The target is an AraC/XylS-type helix-turn-helix domain-containing protein from Cecembia lonarensis, and the sequence used here may be just one domain of it. The site of interest is a mostly helical surface with adjoining loops, mixing nonpolar, polar and charged side chains.

Target sequence: MVSPIVMDYLDFNQRRIAHIHRLLFLEKKYLDPDFDLASLSAELGVKVEQLEGLIFSIYRKSFVGLIRQLRVEALFNAIPLQQPIADKETFAKQFGFESFEEMEENYYIEMNQAFPKF

Starting design, a 93-residue minibinder: MSLPEEAEEVIEELEKKEGGSSSEAVPYIKALAKFSKDNELAREMLEIILEILKEILKGKGKFGFRFFLRALYSFIQAVVETFAKLEEKKEEE

A model of the two together, with the target as the first chain:
């Protein structure tokens, strides 16, 4: 968050929401394949169970579902701009997936369509 | 571009994407913009909120921008309510 003074005026939950929004939308931490619930829990100083509940209350999704959606959205936005994929594994990691196979599976889940062949 | 002009551009884009029914976010953005004229903290928060909204509005995916806007509504509302309370307290003094 930009200003510590503004953070002091927000209540406990609003401070956590602000921190989550910064990590997801400004820093785009979901593009890191190592970003997971445990690391977010540690950064926010809340227990994993409480974090999962907070995420559901904000986004109406599990953490895994939220991160999948964000990663697939980034992938979808990049497809029209990409030339043929030379290194599939490096390409998949660019969007936070551990492998090209994982990327294709997550794309299918979110888009209800197979990932396009290039 | 000034912050008020930037806010107006974001509002116009929200109204286009929601088909002119953008009642959930636009009133809060407008209220925060009014607070930002005389309050440096409100201006800083508006800058952050506009930056986030611009990133969300770039999205081309099937899910659209509404999923991400909903995630921001309670945060934007809480920020606006905080500054509204500060303005009420200032007037009482």
């Amino acid at each position: 968050m930009v200003s510590p003074i503004v953070m002091d005026y927000l209540d406990f939950n609003q401070r956590r929401i602000a921190h989550i929004h910064r990590l997801l939308f400004l820093e785009k931490k979901y593009l890191d394949p190592d970003f997971d619930l445990a690391s977010l829990s540690a950064e926010l100083g809340v227990k994993v169970e409480q974090l999962e509940g907070l995420i559901f209350s904000i986004y109406r999704k599990s953490f895994v579902g939220l991160i999948r959606q964000l990663r697939v959205e980034a992938l979808f936005n990049a497809i029209p701009l990409q030339q043929p994929i030379a290194d599939k594994e490096t390409f998949a990691k660019q969007f936070g997936f551990e492998s090209f196979e994982e990327m294709e599976e997550n794309y299918y889940i979110e888009m209800n369509q197979a990932f396009p062949k290039f | 571009m000034s912050l008020p002009e930037e806010a107006e551009e974001v509002i116009e884009e929200l109204e286009k994407k929601e088909g002119g029914s953008s009642s959930e976010a636009v009133p809060y953005i407008k209220a925060l913009a009014k607070f930002s004229k005389d309050n440096e903290l409100a201006r800083e928060m508006l800058e952050i909120i506009l930056e986030i909204l611009k990133e969300i509005l770039k999205g081309k995916g099937k899910f659209g921008f509404r999923f991400f806007l909903r995630a921001l509504y309670s945060f934007i509302q809480a920020v606006v309510e905080t500054f509204a309370k500060l303005e009420e307290k200032k007037e009482e003094e």

All structures and binding effects here are computed, not measured.

## Round 1: F68Y

Of the starting design and the F68Y variant, the better predicted binder is the variant. The starting design has no reliable placement on the target. Now the binder's loop residue Y68 rests against target F25 and L70 and hydrogen-bonds to target Q69 and E73. Tyrosine probably suits this mixed patch by adding a hydroxyl to a nonpolar ring. F68Y is carried forward.

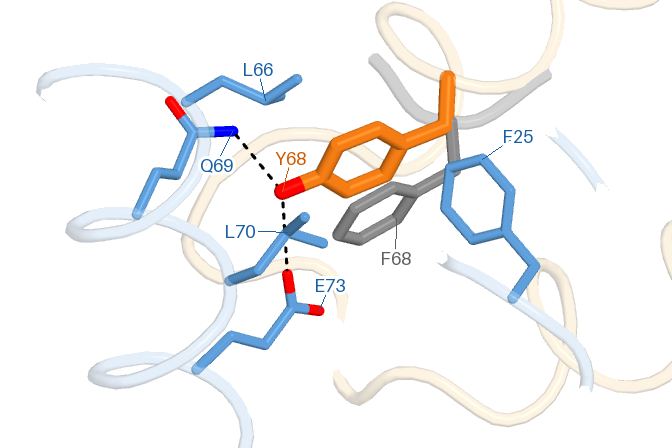
F68Y near target F25, Q69, L70 and E73, with the old side chain gray, the new one orange and target residues blue. These views use one predicted model apiece and draw its polar contacts as dashes; the description keeps to bonds found in a majority of the models.

## Round 2: I48V/F67L

I48V/F67L is predicted to be unfavorable for binding. On binder helix 3, the shorter V48 only grazes target V2, which I48 packs against. Binder loop residue 67 keeps target K61 but loses Y59. Either trimming could be responsible, and neither is kept.

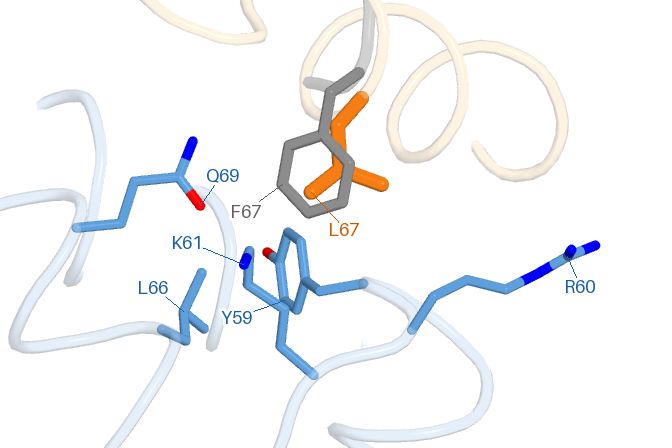
F67L near target Y59, K61 and Q69.

## Round 3: L41M/E55M

With L41M/E55M, the modelled association seems to deteriorate sharply, leaving no dependable pose. Before the change, binder L41 lies against target I5, V6 and Y9, while binder E55, farther along helix 3, forms a salt bridge with target K28. Methionine lacks both leucine's branching and glutamate's charge, so either loss may matter. Both mutations are dropped.

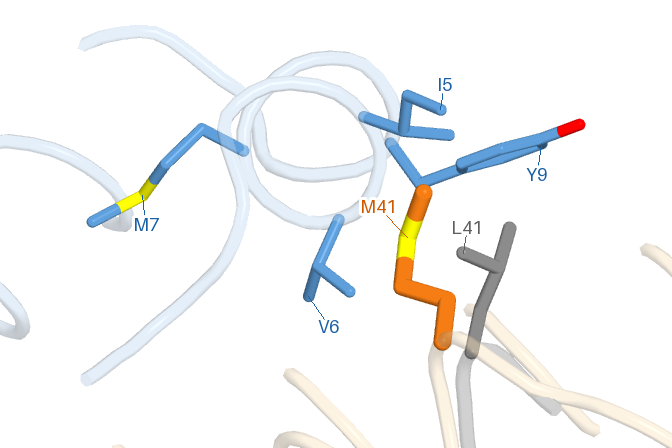
L41M, laid onto the earlier design's pose, near target I5, V6 and Y9.

## Round 4: I48F/L72I

Calculations indicate that I48F/L72I favors complex formation. Where binder I48 reaches only target V2, F48 also meets A18, R22 and L26. On binder helix 5, residue 72 touches target H21 either way, while on helix 4, F63 loses target E73 and M111. The new ring's reach is a plausible explanation, though the mutations are not tested separately. Both are carried forward.

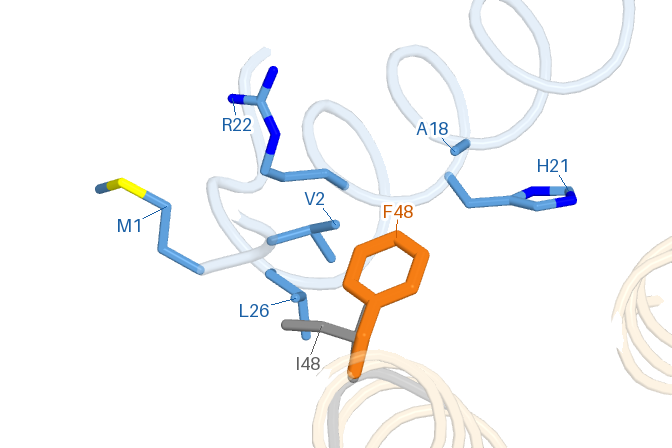
I48F near target V2, A18, R22 and L26.

## Round 5: M45L/F67L

With M45L/F67L, the binder is predicted to grip the target about the same. Binder residue 45, on helix 3, trades target L10 for V6 and Y9, and binder residue 67 trades target Q69 for Y59. These exchanges, with gains and losses elsewhere, appear to cancel. The best design so far stands.

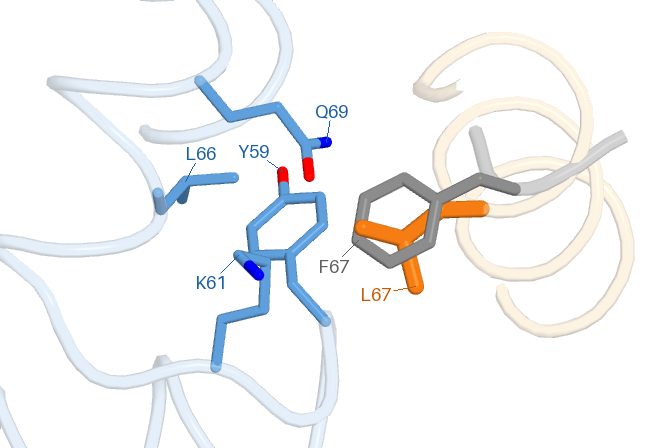
F67L near target Y59, K61 and Q69.

## Round 6: E55L/F63E

Of the best design so far and the E55L/F63E variant, the better predicted binder is the former, by far. Binder residue 55 swaps its salt bridge to target K28 for nonpolar contact with L26. Binder residue 63 leaves target Q69 and finds no steady partner. As in round 3, losing E55 accompanies a large setback, but a second mutation clouds the cause. Neither is kept.

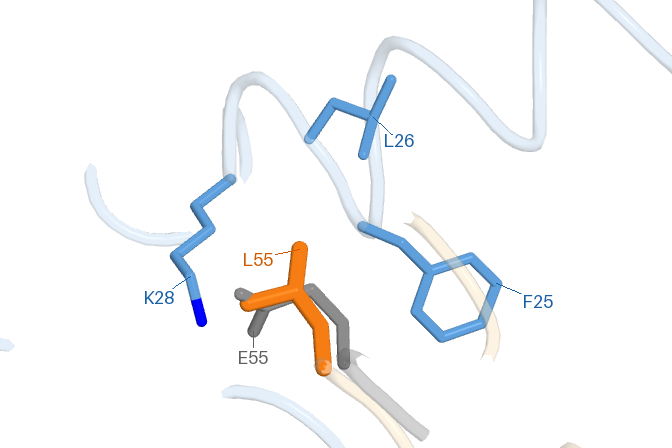
E55L near target F25, L26 and K28.

## Round 7: F48Y/Y68W

F48Y/Y68W is computed to be unfavorable for binding. Binder Y48 keeps the ring's contacts and adds hydrogen bonds to the backbone of target A18 and R22. Binder W68 spreads onto target Y59 and L66 but loses the hydrogen bond to Q69. That loss, or the cost of burying Y48's hydroxyl, may outweigh the added contact. The pair is discarded.

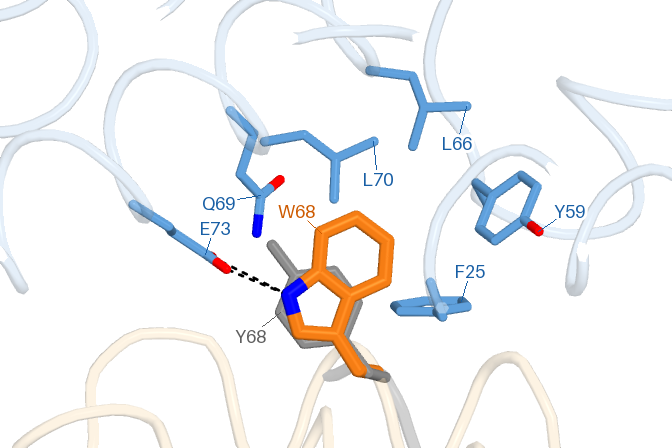
Y68W near target F25, Y59, L66, Q69 and E73.

## Round 8: F48E

With F48E, the predicted association seems to deteriorate greatly. Binder E48 gains a salt bridge with target R22 but gives up the ring's packing across V2, A18, R22 and L26. Because this mutation comes alone, it is good evidence that the patch prefers nonpolar coverage to a charge pair. F48 stays.

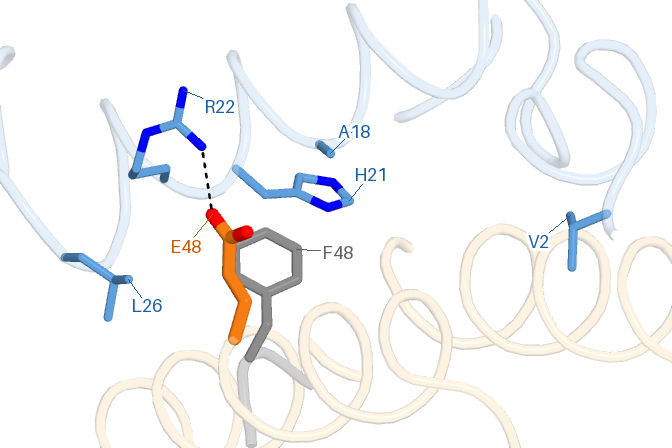
F48E near target V2, A18, R22 and L26.

## Round 9: I56L/F63Y

Calculations indicate that I56L/F63Y is neutral toward complex formation. On binder helix 3, L56 leans on target F25 just as its isomer I56 does. Binder residue 63 goes from resting on target Q69 to brushing Q69 and E73. Neither conservative swap is adopted.

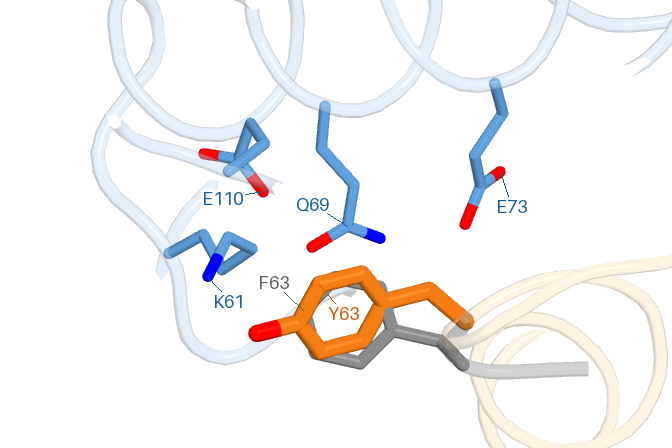
F63Y near target Q69 and E73.

## Round 10: I72Y

With I72Y, the binder is expected to grip the target worse. Both side chains touch target H21, but with tyrosine present, binder F75 loses H21 and binder Y68 stops packing against target E73. The bulkier ring may disturb its neighbors, despite gains elsewhere. I72 stays.

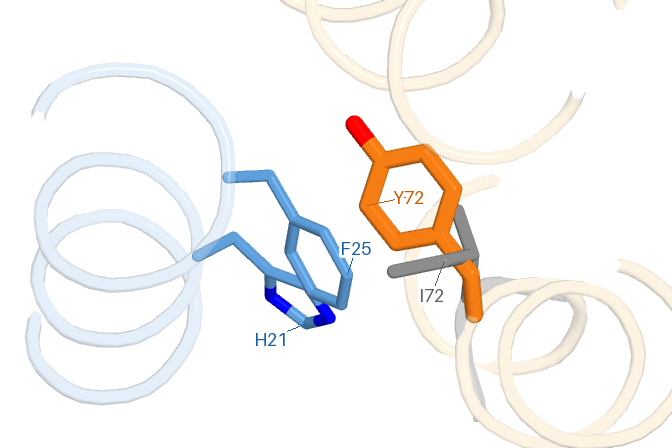
I72Y near target H21 and F25.

## Round 11: I56R/G64F

Of the best design so far and the I56R/G64F variant, the better predicted binder is the variant. Binder R56 still lies against target F25 and adds a salt bridge with E73, a dual role suited to arginine's long stem and charged tip. On binder helix 4, G64 has no steady contact, whereas F64 nestles among target V72, E73, F76 and M111. Binder K60 also gains hydrogen bonds to target N77. Either mutation could drive the improvement, and both are carried forward.

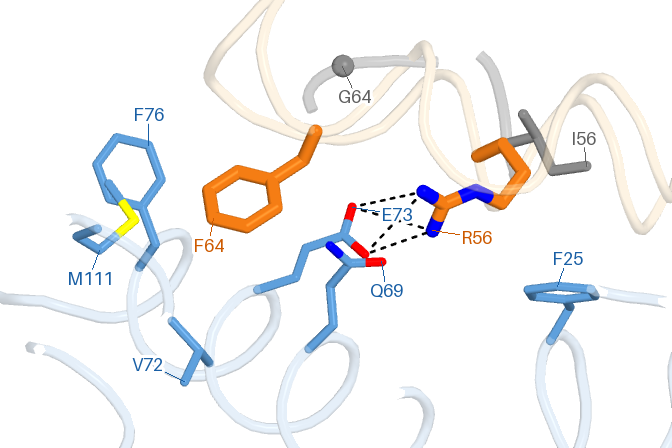
G64F and I56R near target F25, V72, E73, F76 and M111.

## Round 12: G61N

G61N is predicted to be neutral for binding. In a binder loop, N61 settles against target F76, which glycine only skims, but binder F64 loses its own contact with F76. The contact seems merely to change hands, and G61 stays.

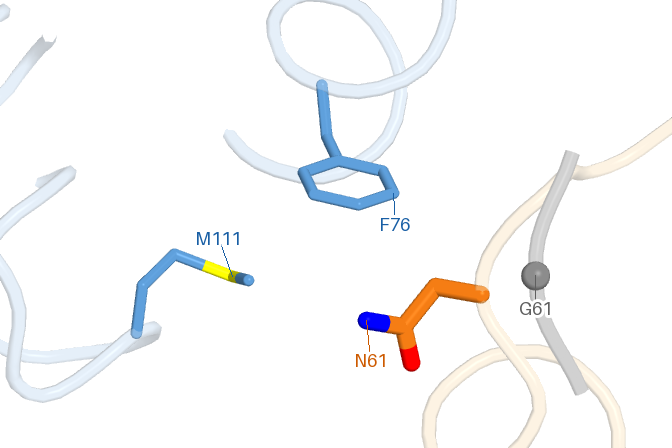
G61N near target F76 and M111.

## Round 13: Y68M/F75D

With Y68M/F75D, the computed association seems to deteriorate severely, and the binder cannot be placed reliably. Methionine lacks the ring that binder Y68 sets against target F25, L66 and L70, and the hydroxyl suited to target Q69. Aspartate puts a charge where binder F75, on helix 5, covers target I17, A18 and H21. Either could be costly, and both are dropped.

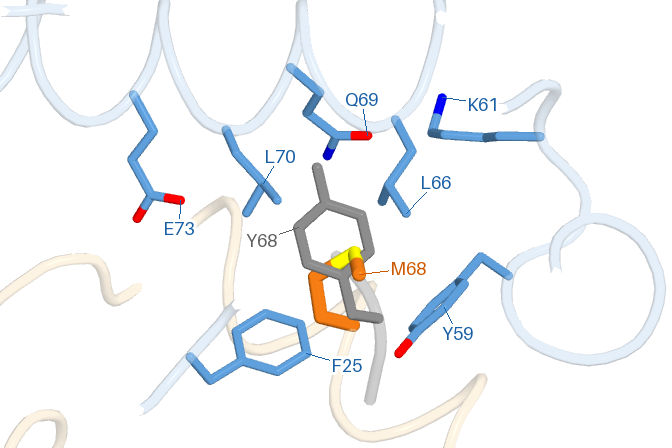
Y68M near target F25, L66, Q69 and L70.

## Round 14: L41V/I52Y

Calculations indicate that L41V/I52Y strongly disfavors complex formation, with no trustworthy pose emerging. Valine may be too short to replace binder L41 against target I5, V6 and Y9. Tyrosine may be too large where binder I52, also on helix 3, meets target F25 and L26. Neither is kept.

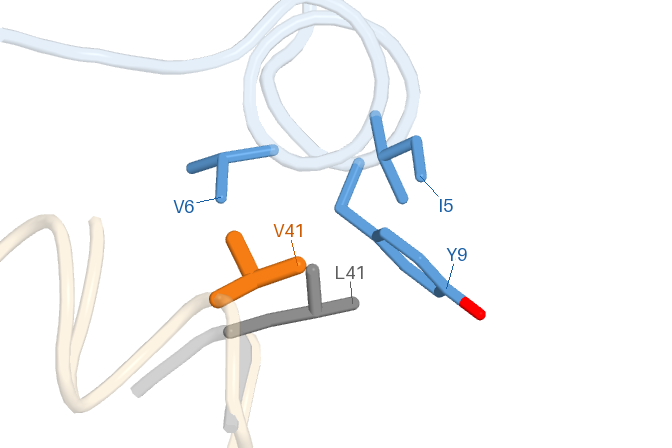
L41V, laid onto the earlier design's pose, near target I5, V6 and Y9.

## Round 15: E12K

With E12K, the binder is predicted to hold the target about as well as before. Position 12, on binder helix 1, makes no lasting target contact with either charge, which probably explains its tolerance. E12 stays.

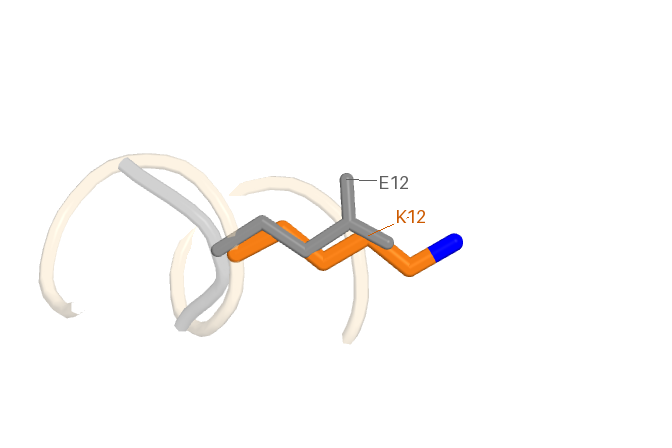
E12K, with no target residue close enough to be drawn.

## Round 16: I52M/A71F

Of the best design so far and the I52M/A71F variant, the former is much the better predicted binder. Binder M52 keeps target L26 but trades F25 for H21. On binder helix 5, A71 fits against target I58 and Y59, whereas the larger F71 reaches only Y59. Binder Y68 also loses target Q69, and binder R56 comes near the like charge of target K28. Crowding may have shifted the interface, though neither mutation is isolated. Both are discarded.

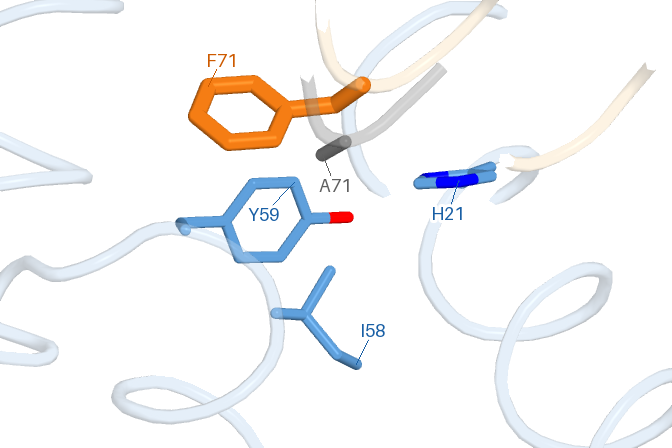
A71F near target H21, I58 and Y59.

## Round 17: K60R/F67Y

K60R/F67Y is computed to be neutral for binding. Binder loop residue 60 stays positive and keeps its backbone hydrogen bond to target N77, while its bond to the target's backbone moves from N77 to F76. Binder Y67 rests on target Q69 as F67 does. The chemistry changes little, and neither is adopted.

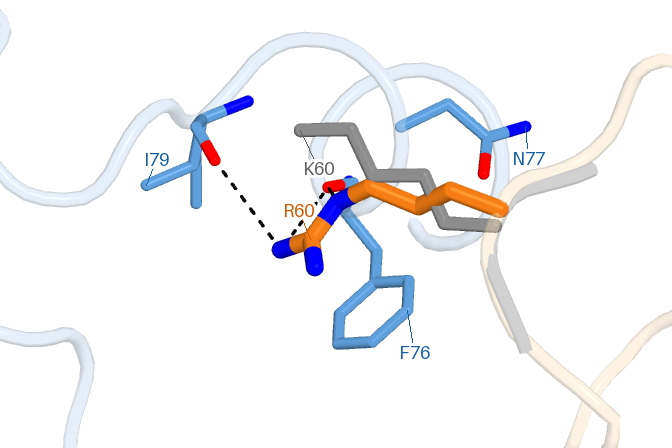
K60R near target F76, N77 and I79.

## Round 18: E51R/K60E

With E51R/K60E, the binder's predicted grip is worse. On binder helix 3, E51 sits against target L26, but R51 only brushes M1 and L26. Binder E60 loses lysine's hydrogen bonds to target N77 and hardly reaches it. Either loosening could explain the decline, and neither charge reversal is kept.

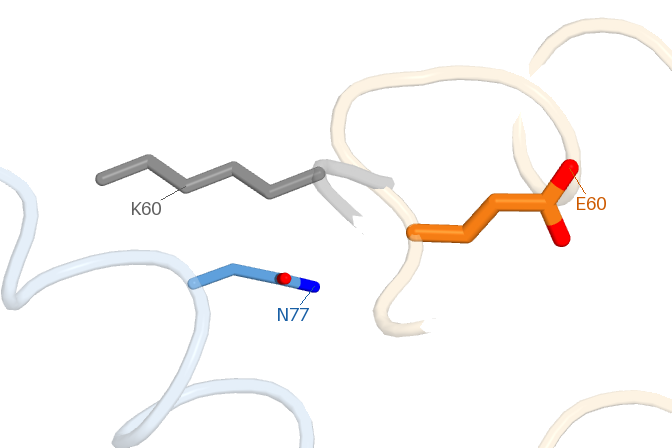
K60E near target N77, with the old binder laid onto the new pose.

## Round 19: Y68K/F75Y

Calculations indicate that Y68K/F75Y strongly disfavors complex formation, leaving the binder without a convincing placement. Binder K68 would bring a charge to nonpolar target F25, L66 and L70, and binder Y75 would add a hydroxyl near target I17, A18 and H21. As in round 13, the two positions change together, so their contributions cannot be separated. Both mutations are dropped.

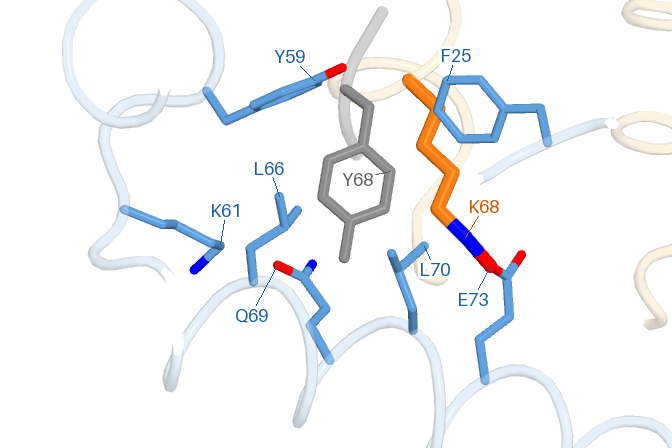
Y68K near target F25, L66, Q69 and L70.

## The resulting design

The best design overall comes from round 11. It carries I48F/I56R/G64F/F68Y/L72I and is predicted to bind far better than the start, with a confidently modelled interface.

Final sequence: MSLPEEAEEVIEELEKKEGGSSSEAVPYIKALAKFSKDNELAREMLEFILEILKERLKGKGKFFFRFYLRAIYSFIQAVVETFAKLEEKKEEE

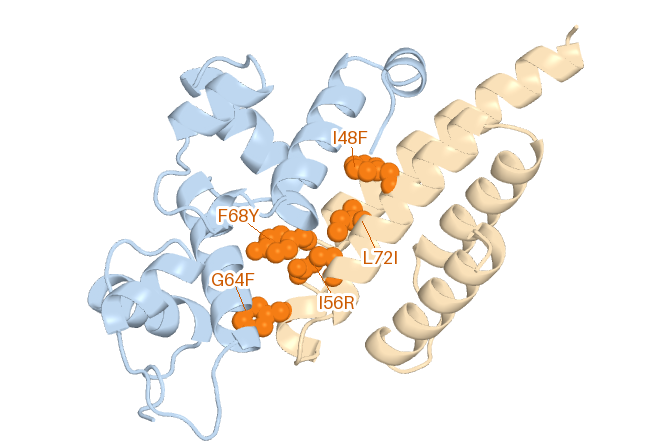
The final complex, with the target pale blue, the binder pale orange and side chains that differ from the start as orange spheres.

## What this target wants

The predictions favor aromatic rings matched to their patches. Binder position 48 does best with phenylalanine across target V2, A18, R22 and L26, and binder position 68 with tyrosine, which covers target F25, L66 and L70 while hydrogen-bonding to Q69. Single mutations support both choices, as well as isoleucine over tyrosine at binder position 72.

Paired mutations give less certain support for the rest. The favored design sets binder F64 by target F76 and M111, and binder F75 by target I17 and H21. Binder L41 and I52 supply branched nonpolar packing, and binder A71 stays small beside target I58 and Y59. Polar links join binder E55 to target K28, binder R56 to target E73, and a lysine or arginine at binder position 60 to the target's N77 region.

The predictions argue against replacing the binder's rings at 48, 68 or 75 with charges, removing its acid at 55, making 60 acidic, or adding bulk at 52, 71 or 72. They favor side chains that fit in size and polarity over those that simply touch more of the target.